A glutamine near the start of a helix was the most distinctive residue of the site, with two antibody loops gathered around it. It belonged to the target, an ENTH domain-containing protein from Phytophthora kernoviae.

Target sequence: MNRQVLAEATSLHDGPVPVYLMEEIANTSKASARDAEKIADFMLGRLNKSNLNVKLKALQIISFCIREGGPAFTEAIREEEQELSAYLRT

Starting antibody Fv: VH: QVQLVESGGNVVQPGRSLRLSCTASGFSLSDYFMHWVRQAPDKGLEWVAIIYPASSLKFYADSVKGRFTISRDNSKDTLYLQMNSLRAEDTAVYYCAKKDFDEGGSDYLGVWGQGTTVTVSS VL: DIQMTQSPSTLSASVGDRVTITCRASQSVYSYFAWYQQKPGKAPKLLIYKASSLASGVPSRFSGSGSGTEFTLTISGLQPDDFATYYCQQDEGLITFGQGTKVEIK

Computed backbone of the complex, before any changes:
């Protein structure tokens, strides 16, 4: 998936996430487990930006892809959280 | 090869207009955030404008708002900067640049053109 | 806007020297930070992105460090090709650049 699409969907400027971008991202995450992992990595990385618009848009897309994007995306998110949790315990 | 080539720089009088072009090759210009950045003689880099890939949303530095317009023609893979009401302080080399992102969403200007020179003088 | 301040403005050095350039941000930019090199008459060239990641083709004598508000570019064993102007840039918010540091031959 083109990272420009992911970046535009999580832009720092005011305005909603465009529905056509959110649907494209979710459809791509259903079609390919590899793309689902790349999308998850990108969105989790976008949460590190301090800008509230970026954070909220990234969370909205994560939520949408868990609901509509298929099991590969949910598994990718879960693995990242488990890996981070394991790191913090050591 | 990914390449950007600017053109249209010239010597013009204050108050006149000029349009710069930036032709892209090796990628589809409509798929990328694109920027204009300028550099006055013996000065640093100053960001000028951005255009978004899908929505074509546009944002400008305060120094050029209301005078400059960024646009593109996707059929020609060409980015434009329309510069109206030019002032002496707009004298600079103008670069177009392609924004790139890493896997975690960190961004940078990965590809630059060689620039085109605009001189605004009486 | 986030103001980026580089120091020094000009630096004189000899081939083989270790050179350090500092950039300070007016507020945290986390690691949304890049370094560029520019030679006279040429476009800027990306050296480092994400504060410390070397861009493709950049020699290992270049390194970046820092996060938040303080960042450094280090050139270990300065070469003739390294005499240039260096710019820092943040992209946490709308892009802003530092004013530049010119590295000159001593």
């Amino acid at each position: 998936m083109n990272r420009q699409v992911l970046a535009e969907a999580t832009s720092l400027h005011d305005g909603p996430v465009p529905v056509y971008l959110m649907e494209e991202i979710a459809n791509t995450s259903k079609a390919s487990a590899r793309d689902a992992e790349k999308i998850a990595d990108f969105m989790l990385g976008r949460l590190n930006k301090s800008n509230l618009n970026v954070k909220l848009k990234a969370l909205q897309i994560i939520s949408f892809c868990i609901r509509e994007g298929g099991p590969a995306f949910t598994e990718a998110i879960r693995e990242e959280e488990q890996e981070l949790s394991a790191y913090l315990r050591t | 090869q990914v390449q950007l080539v600017e053109s249209g720089g010239n010597v013009v009088q204050p108050g006149r207009s000029l349009r710069l072009s930036c032709t892209a090759s090796g990628f589809s210009l409509s798929d990328y955030f694109m920027h204009w950045v300028r550099q006055a003689p013996d000065k640093g880099l100053e960001w000028v404008a951005i255009i978004y890939p899908a929505s074509s949303l546009k944002f400008y530095a305060d120094s050029v708002k209301g005078r400059f317009t960024i646009s593109r023609d996707n059929s020609k893979d060409t980015l434009y900067l329309q510069m109206n009401s030019l002032r002496a302080e707009d004298t600079a080399v103008y670069y177009c640049a392609k924004k790139d992102f890493d896997e975690g969403g960190s961004d940078y200007l990965g590809v630059w053109g060689q620039g085109t020179t605009v001189t605004v003088s009486s | 806007d986030i103001q980026m301040t580089q120091s020094p403005s000009t630096l004189s050095a000899s081939v083989g020297d270790r050179v350090t350039i500092t950039c300070r941000a007016s507020q945290s930019v986390y690691s949304y930070f890049a370094w560029y090199q520019q030679k006279p008459g040429k476009a800027p060239k990306l050296l480092i992105y994400k504060a410390s990641s070397l861009a493709s083709g950049v020699p290992s004598r270049f390194s970046g460090s820092g996060s938040g508000t303080e960042f450094t570019l280090t050139i270990s064993g300065l070469q003739p090709d390294d005499f240039a102007t260096y710019y820092c840039q943040q992209d946490e918010g709308l892009i802003t650049f530092g004013q530049g540091t010119k590295v000159e031959i001593k």

Nothing was measured experimentally; all structures and binding effects were computational predictions. Antibody residues carry the prefix H: for the heavy chain or L: for the light, target residues carry none, and numbering is sequential along each chain.

That glutamine, Q4, lay against H:Y32 and H:F101 and hydrogen-bonded to the backbones of H:F33 and H:K99. Nearby, CDR-H2 covered E8, S11 and H13. CDR-H3 reached F42 and R46 on another helix, and the light chain met N48, K49 and S50. The starting design served as the first lead.

The first round changed D to M at position L:91, G to S at position L:93 and L to D at position L:94, a combination predicted to be highly unfavorable for binding. The backbone of L:D91 had bonded to K49, while the other two residues grazed L12. The variant could not be placed reliably on the target, leaving the cause open, and the lead stood.

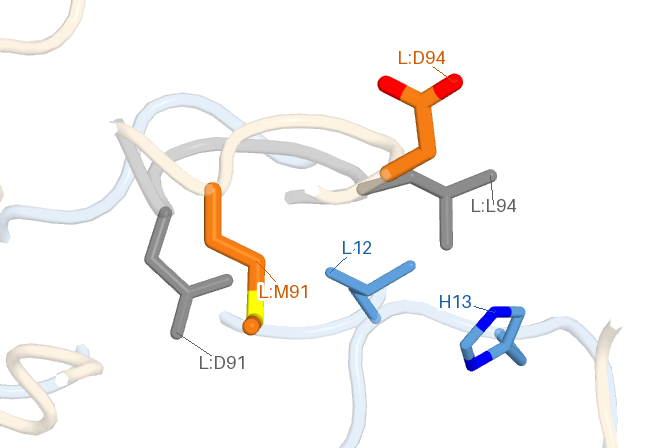
D to M at position L:91 and L to D at position L:94 are overlaid on the earlier pose near L12 and H13, with old side chains gray, new ones orange and target residues blue. Throughout, dashed lines are the polar contacts of just the one model drawn; the discussion ignores those that don't recur across predictions.

Engineered into the current lead, Y to H at position H:32, A to H at position H:54 and G to S at position H:104 loosened predicted binding. H:H32 still rested on Q4, and H:S104 remained as marginal as the glycine. H:H54 gained packing and a side-chain hydrogen bond with E8 but gave up Y20. No single change could be blamed, and none was kept.

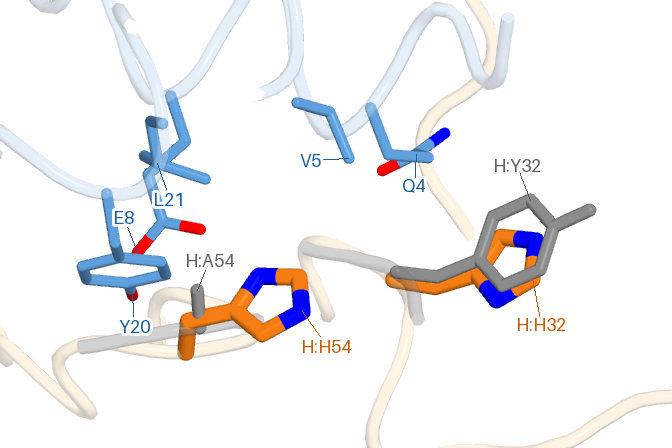
A to H at position H:54 and Y to H at position H:32 appear with Q4, E8 and Y20.

The next round, D to G at position H:31, Y to W at position H:32 and Y to R at position L:30, was predicted to reduce affinity relative to the current lead. The antibody adopted a different pose, in which H:W32 had no lasting partner in place of Q4 and L:R30 skimmed K38 instead of resting on S50. The changes were dropped.

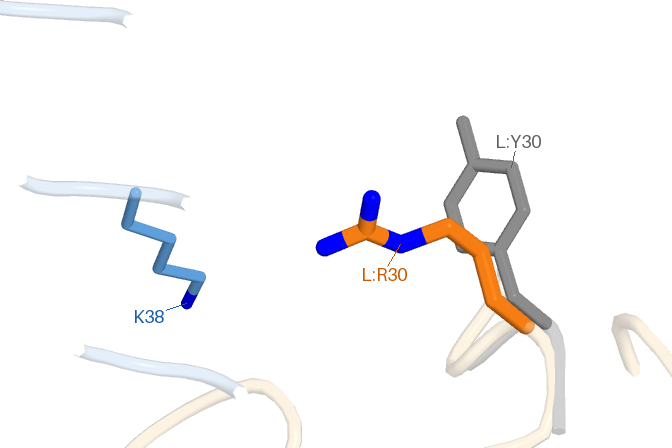
Y to R at position L:30 is shown near K38, with the old binder laid onto the new pose.

With S to R at position H:56, F to I at position H:59 and Y to N at position L:32, modelled engagement of the target waned. H13 lost its contacts with both H:59 and H:Y52, and H:A54 left Y20. L:N32 still touched K49 but lacked the tyrosine's packing on N48 and bonds to the G45 and K49 backbones. Losses on both chains probably contributed, and the lead was retained.

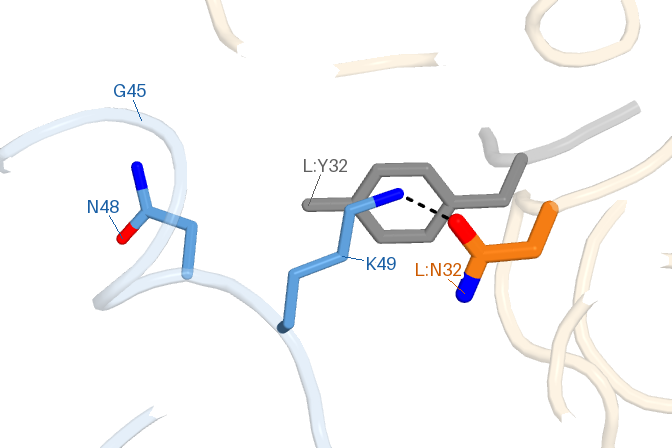
Y to N at position L:32 is shown with G45, N48 and K49.

For the variant with D to M at position H:31, D to Y at position H:102 and Y to W at position L:30, the interface was predicted to bind far worse. Both aspartates had been peripheral, while L:Y30 had leaned on S50. No dependable pose emerged to explain the decline, and the variant was discarded.

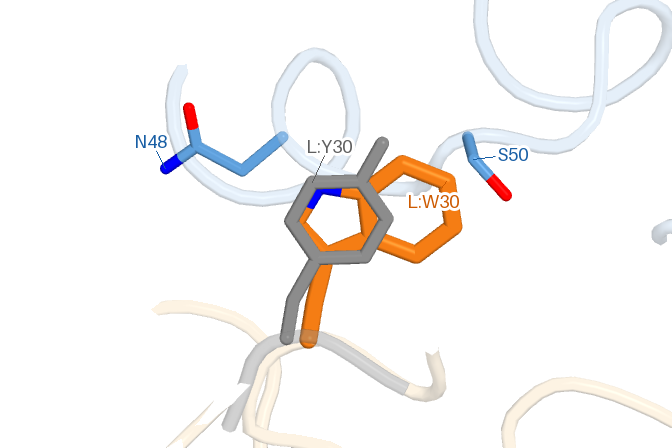
Y to W at position L:30 is overlaid on the earlier pose beside N48 and S50.

Changing Y to R at position H:52, F to Y at position H:59 and E to H at position L:92 was computed to be strongly unfavorable for binding. H:Y52 had spanned E8, S11 and H13, H:F59 had adjoined H13, and L:E92 had bonded to K49 and S50. Disturbing both patches may explain why the variant found no convincing placement. The lead was unchanged.

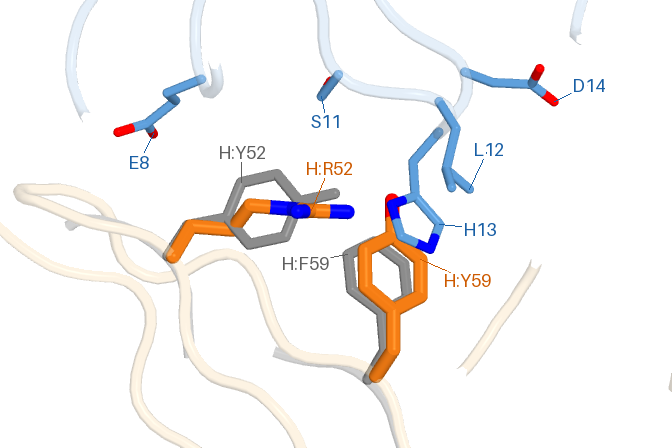
Y to R at position H:52 and F to Y at position H:59 are overlaid on the earlier pose near E8, S11 and H13.

Introduced alone into the current lead, F to I at position H:33 loosened predicted binding. The backbone bond to Q4 survived, but packing on A7 and E8 disappeared, as did the contacts of H:P53 with E8 and H:A54 with Y20. The broad ring apparently covered this helix better than a shorter, branched side chain could, and phenylalanine stayed.

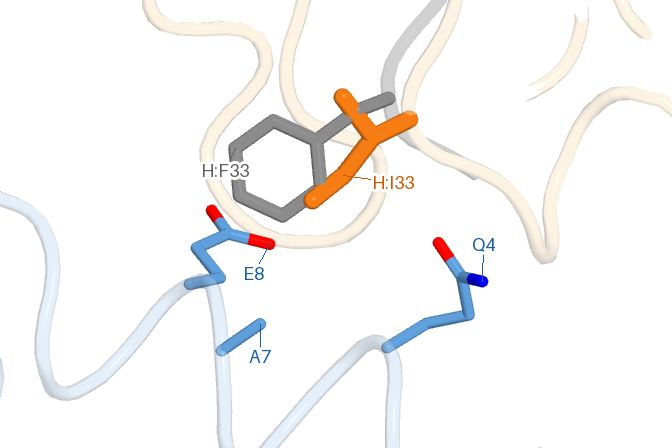
F to I at position H:33 is shown with Q4, A7 and E8.

Together, Y to I at position H:52, E to I at position H:103 and Y to W at position L:32 were predicted to reduce affinity sharply. Both tyrosines had combined packing with hydrogen bonding, whereas H:E103 had paired with F42 backbone to backbone. The new pose was too uncertain to separate their effects, and the set was rejected.

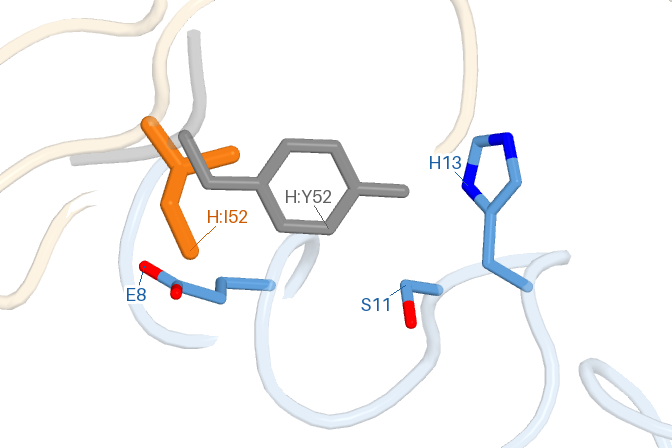
Y to I at position H:52 is overlaid on the earlier pose with E8, S11 and H13.

After the single change of Y to E at position H:32, computed engagement waned steeply. The tyrosine had lain against Q4, and with glutamate no trustworthy complex formed. A flexible, charged side chain was probably a poor substitute for the ring's flat face, and the lead kept its tyrosine.

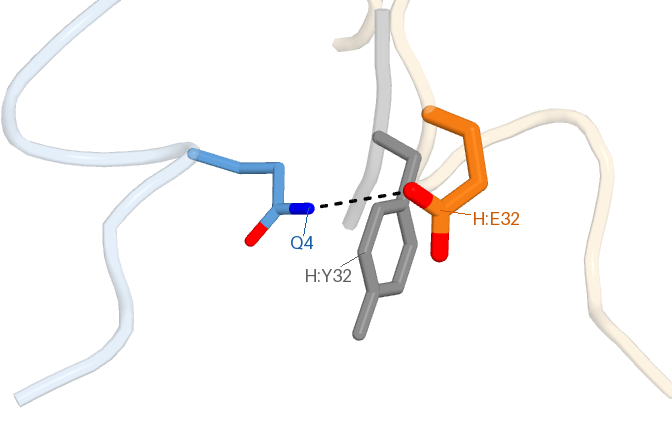
Y to E at position H:32 is shown beside Q4.

With D to E at position L:91, the interface was predicted to bind far worse. Both the charge and the backbone bond to K49 were preserved, so the contacts did not explain the result. Aspartate remained.

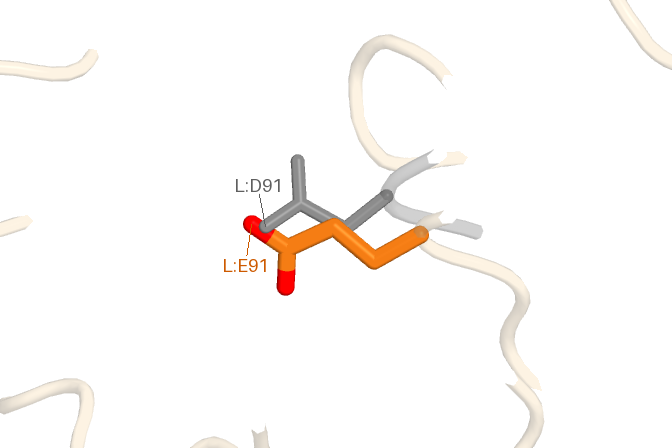
D to E at position L:91 is shown, with no target residue near enough to draw.

Y to N at position L:30 was predicted to be favorable for binding. Ring packing on S50 gave way to a hydrogen bond with the N48 backbone, while L:E92 traded a bond to the S50 side chain for one to the N51 backbone. A small amide seemed well suited to the exposed main chain at this helix end. The variant became the current lead.

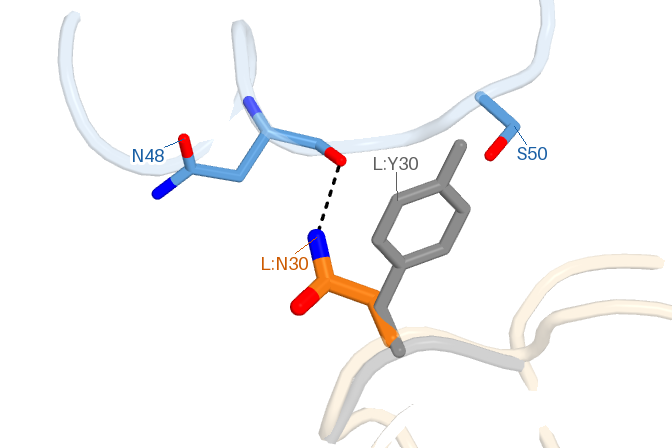
Y to N at position L:30 is shown with N48 and S50.

Engineered into this new lead, D to E at position H:107 left predicted binding about the same. Aspartate had scarcely reached K49, whereas the longer glutamate formed salt bridges with R46 and K49. The cost of stripping water from the charges may have offset their attraction. The change was not adopted in this round.

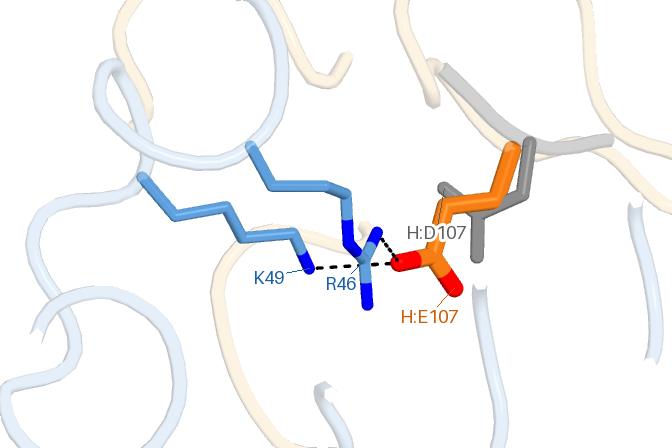
D to E at position H:107 is shown with R46 and K49.

P to L at position H:53, G to R at position H:104 and D to E at position H:107 were together predicted to enhance affinity over the current lead. Proline had rested only on E8; leucine covered Q4, V5 and E8 and bonded to E8 through its backbone. Where glycine had offered little, H:R104 lay along D41 and G45 and formed salt bridges with D41 and E80. H:E107 again paired with R46 and K49.

Elsewhere, H:D31 gained a backbone bond to N2, H:L57 met E8 and H:F59 met L12, although H:A54 left Y20 and H:S55 lost its bonds to E8. Since glutamate alone had been neutral, the gain probably required leucine, arginine or both. All three changes were carried forward.

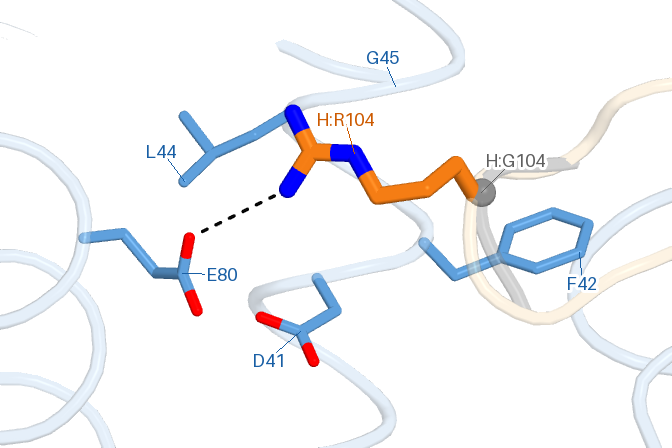
G to R at position H:104 is shown with D41, F42, G45 and E80.

With Y to F at position L:32, modelled engagement persisted essentially unchanged. Removing the hydroxyl cost the bond to the G45 backbone, and L:N30 lost a bond to S50, but the ring still covered N48 and K49. The hydroxyl thus appeared dispensable, though the lead kept tyrosine.

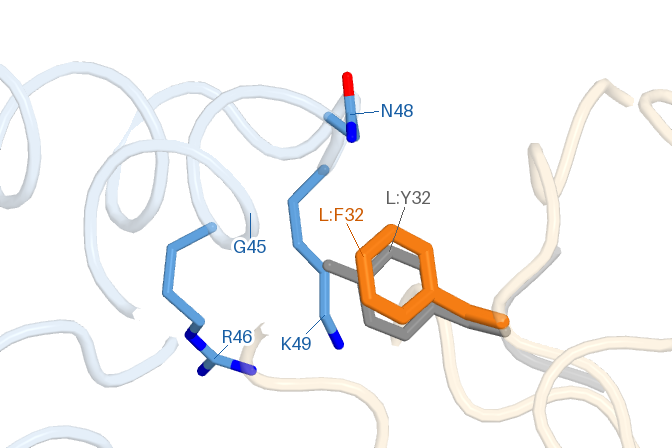
Y to F at position L:32 is shown with G45, N48 and K49.

For the variant with D to Y at position H:102, the interface was predicted to bind worse. Tyrosine, like aspartate, only brushed R3 and F42. H:R104 and L:E92 gained hydrogen bonds, but H:F101 lost its backbone bond to R3, and packing lapsed between H:F33 and Q4 and between H:L57 and E8. The added bulk may have unsettled the fit on the first helix, and the change was dropped.

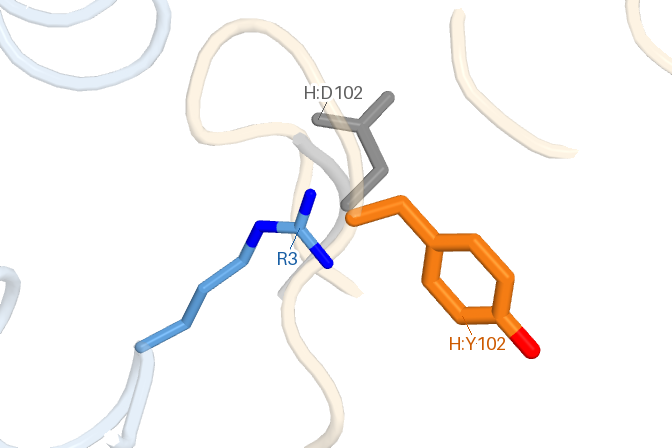
D to Y at position H:102 is shown beside R3.

L to I at position L:94, compared with the current lead, was predicted to roughly preserve affinity. Isoleucine made less contact with L12, H:F59 left L12 and H:L57 left H13. Restored hydrogen bonds from H:Y52 to H13 and from L:Y32 to the K49 backbone perhaps compensated. Leucine was retained.

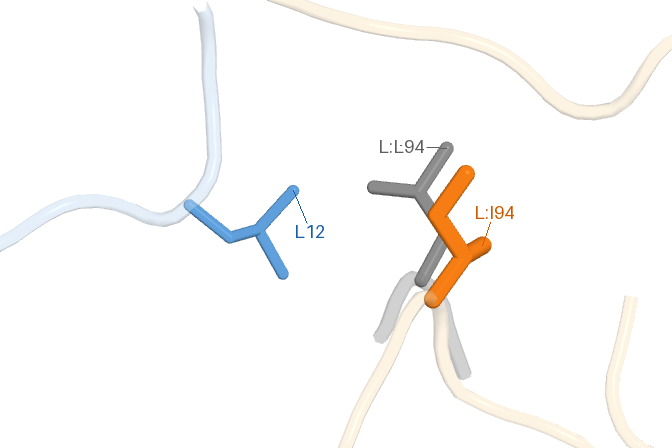
L to I at position L:94 is shown beside L12.

The best design overall carried Y to N at position L:30, P to L at position H:53, G to R at position H:104 and D to E at position H:107. Its interface was modelled with confidence, and it was predicted to bind far better than the starting antibody.

Final sequence: VH: QVQLVESGGNVVQPGRSLRLSCTASGFSLSDYFMHWVRQAPDKGLEWVAIIYLASSLKFYADSVKGRFTISRDNSKDTLYLQMNSLRAEDTAVYYCAKKDFDERGSEYLGVWGQGTTVTVSS VL: DIQMTQSPSTLSASVGDRVTITCRASQSVNSYFAWYQQKPGKAPKLLIYKASSLASGVPSRFSGSGSGTEFTLTISGLQPDDFATYYCQQDEGLITFGQGTKVEIK

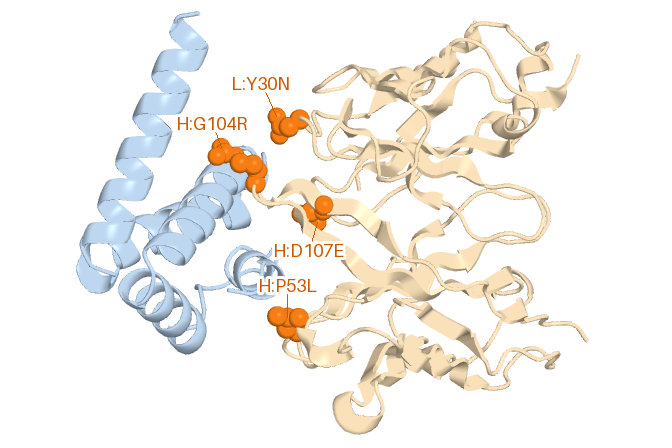
The final complex is shown with the target pale blue, the binder pale orange and the side chains that differ from the start as orange spheres.

On the helix bearing Q4, A7 and E8, the predictions favored broad aromatic cover from H:Y32, H:F33, H:Y52 and H:F101, with single changes supporting the first two. Around N48 to N51, they favored a small hydrogen-bonding amide at L:30, a tyrosine or phenylalanine ring at L:32 and aspartate at L:91, with L:E92 bonded along the target's loop. Leucine or isoleucine served at L:94. Favored as a group were a hydrophobic leucine at H:53 against V5, arginine at H:104 facing acidic D41 and E80, and glutamate at H:107 facing basic R46 and K49.

The predictions argued against glutamate at H:32 or L:91, isoleucine at H:33 and tyrosine at H:102. Replacing H:Y52 also looked risky, although it was only tried alongside other changes. A conservative change was not always harmless, and new salt bridges alone did not ensure a gain. Predicted binding was best when the heavy chain's aromatic contacts were kept and close packing and complementary charge were added around them.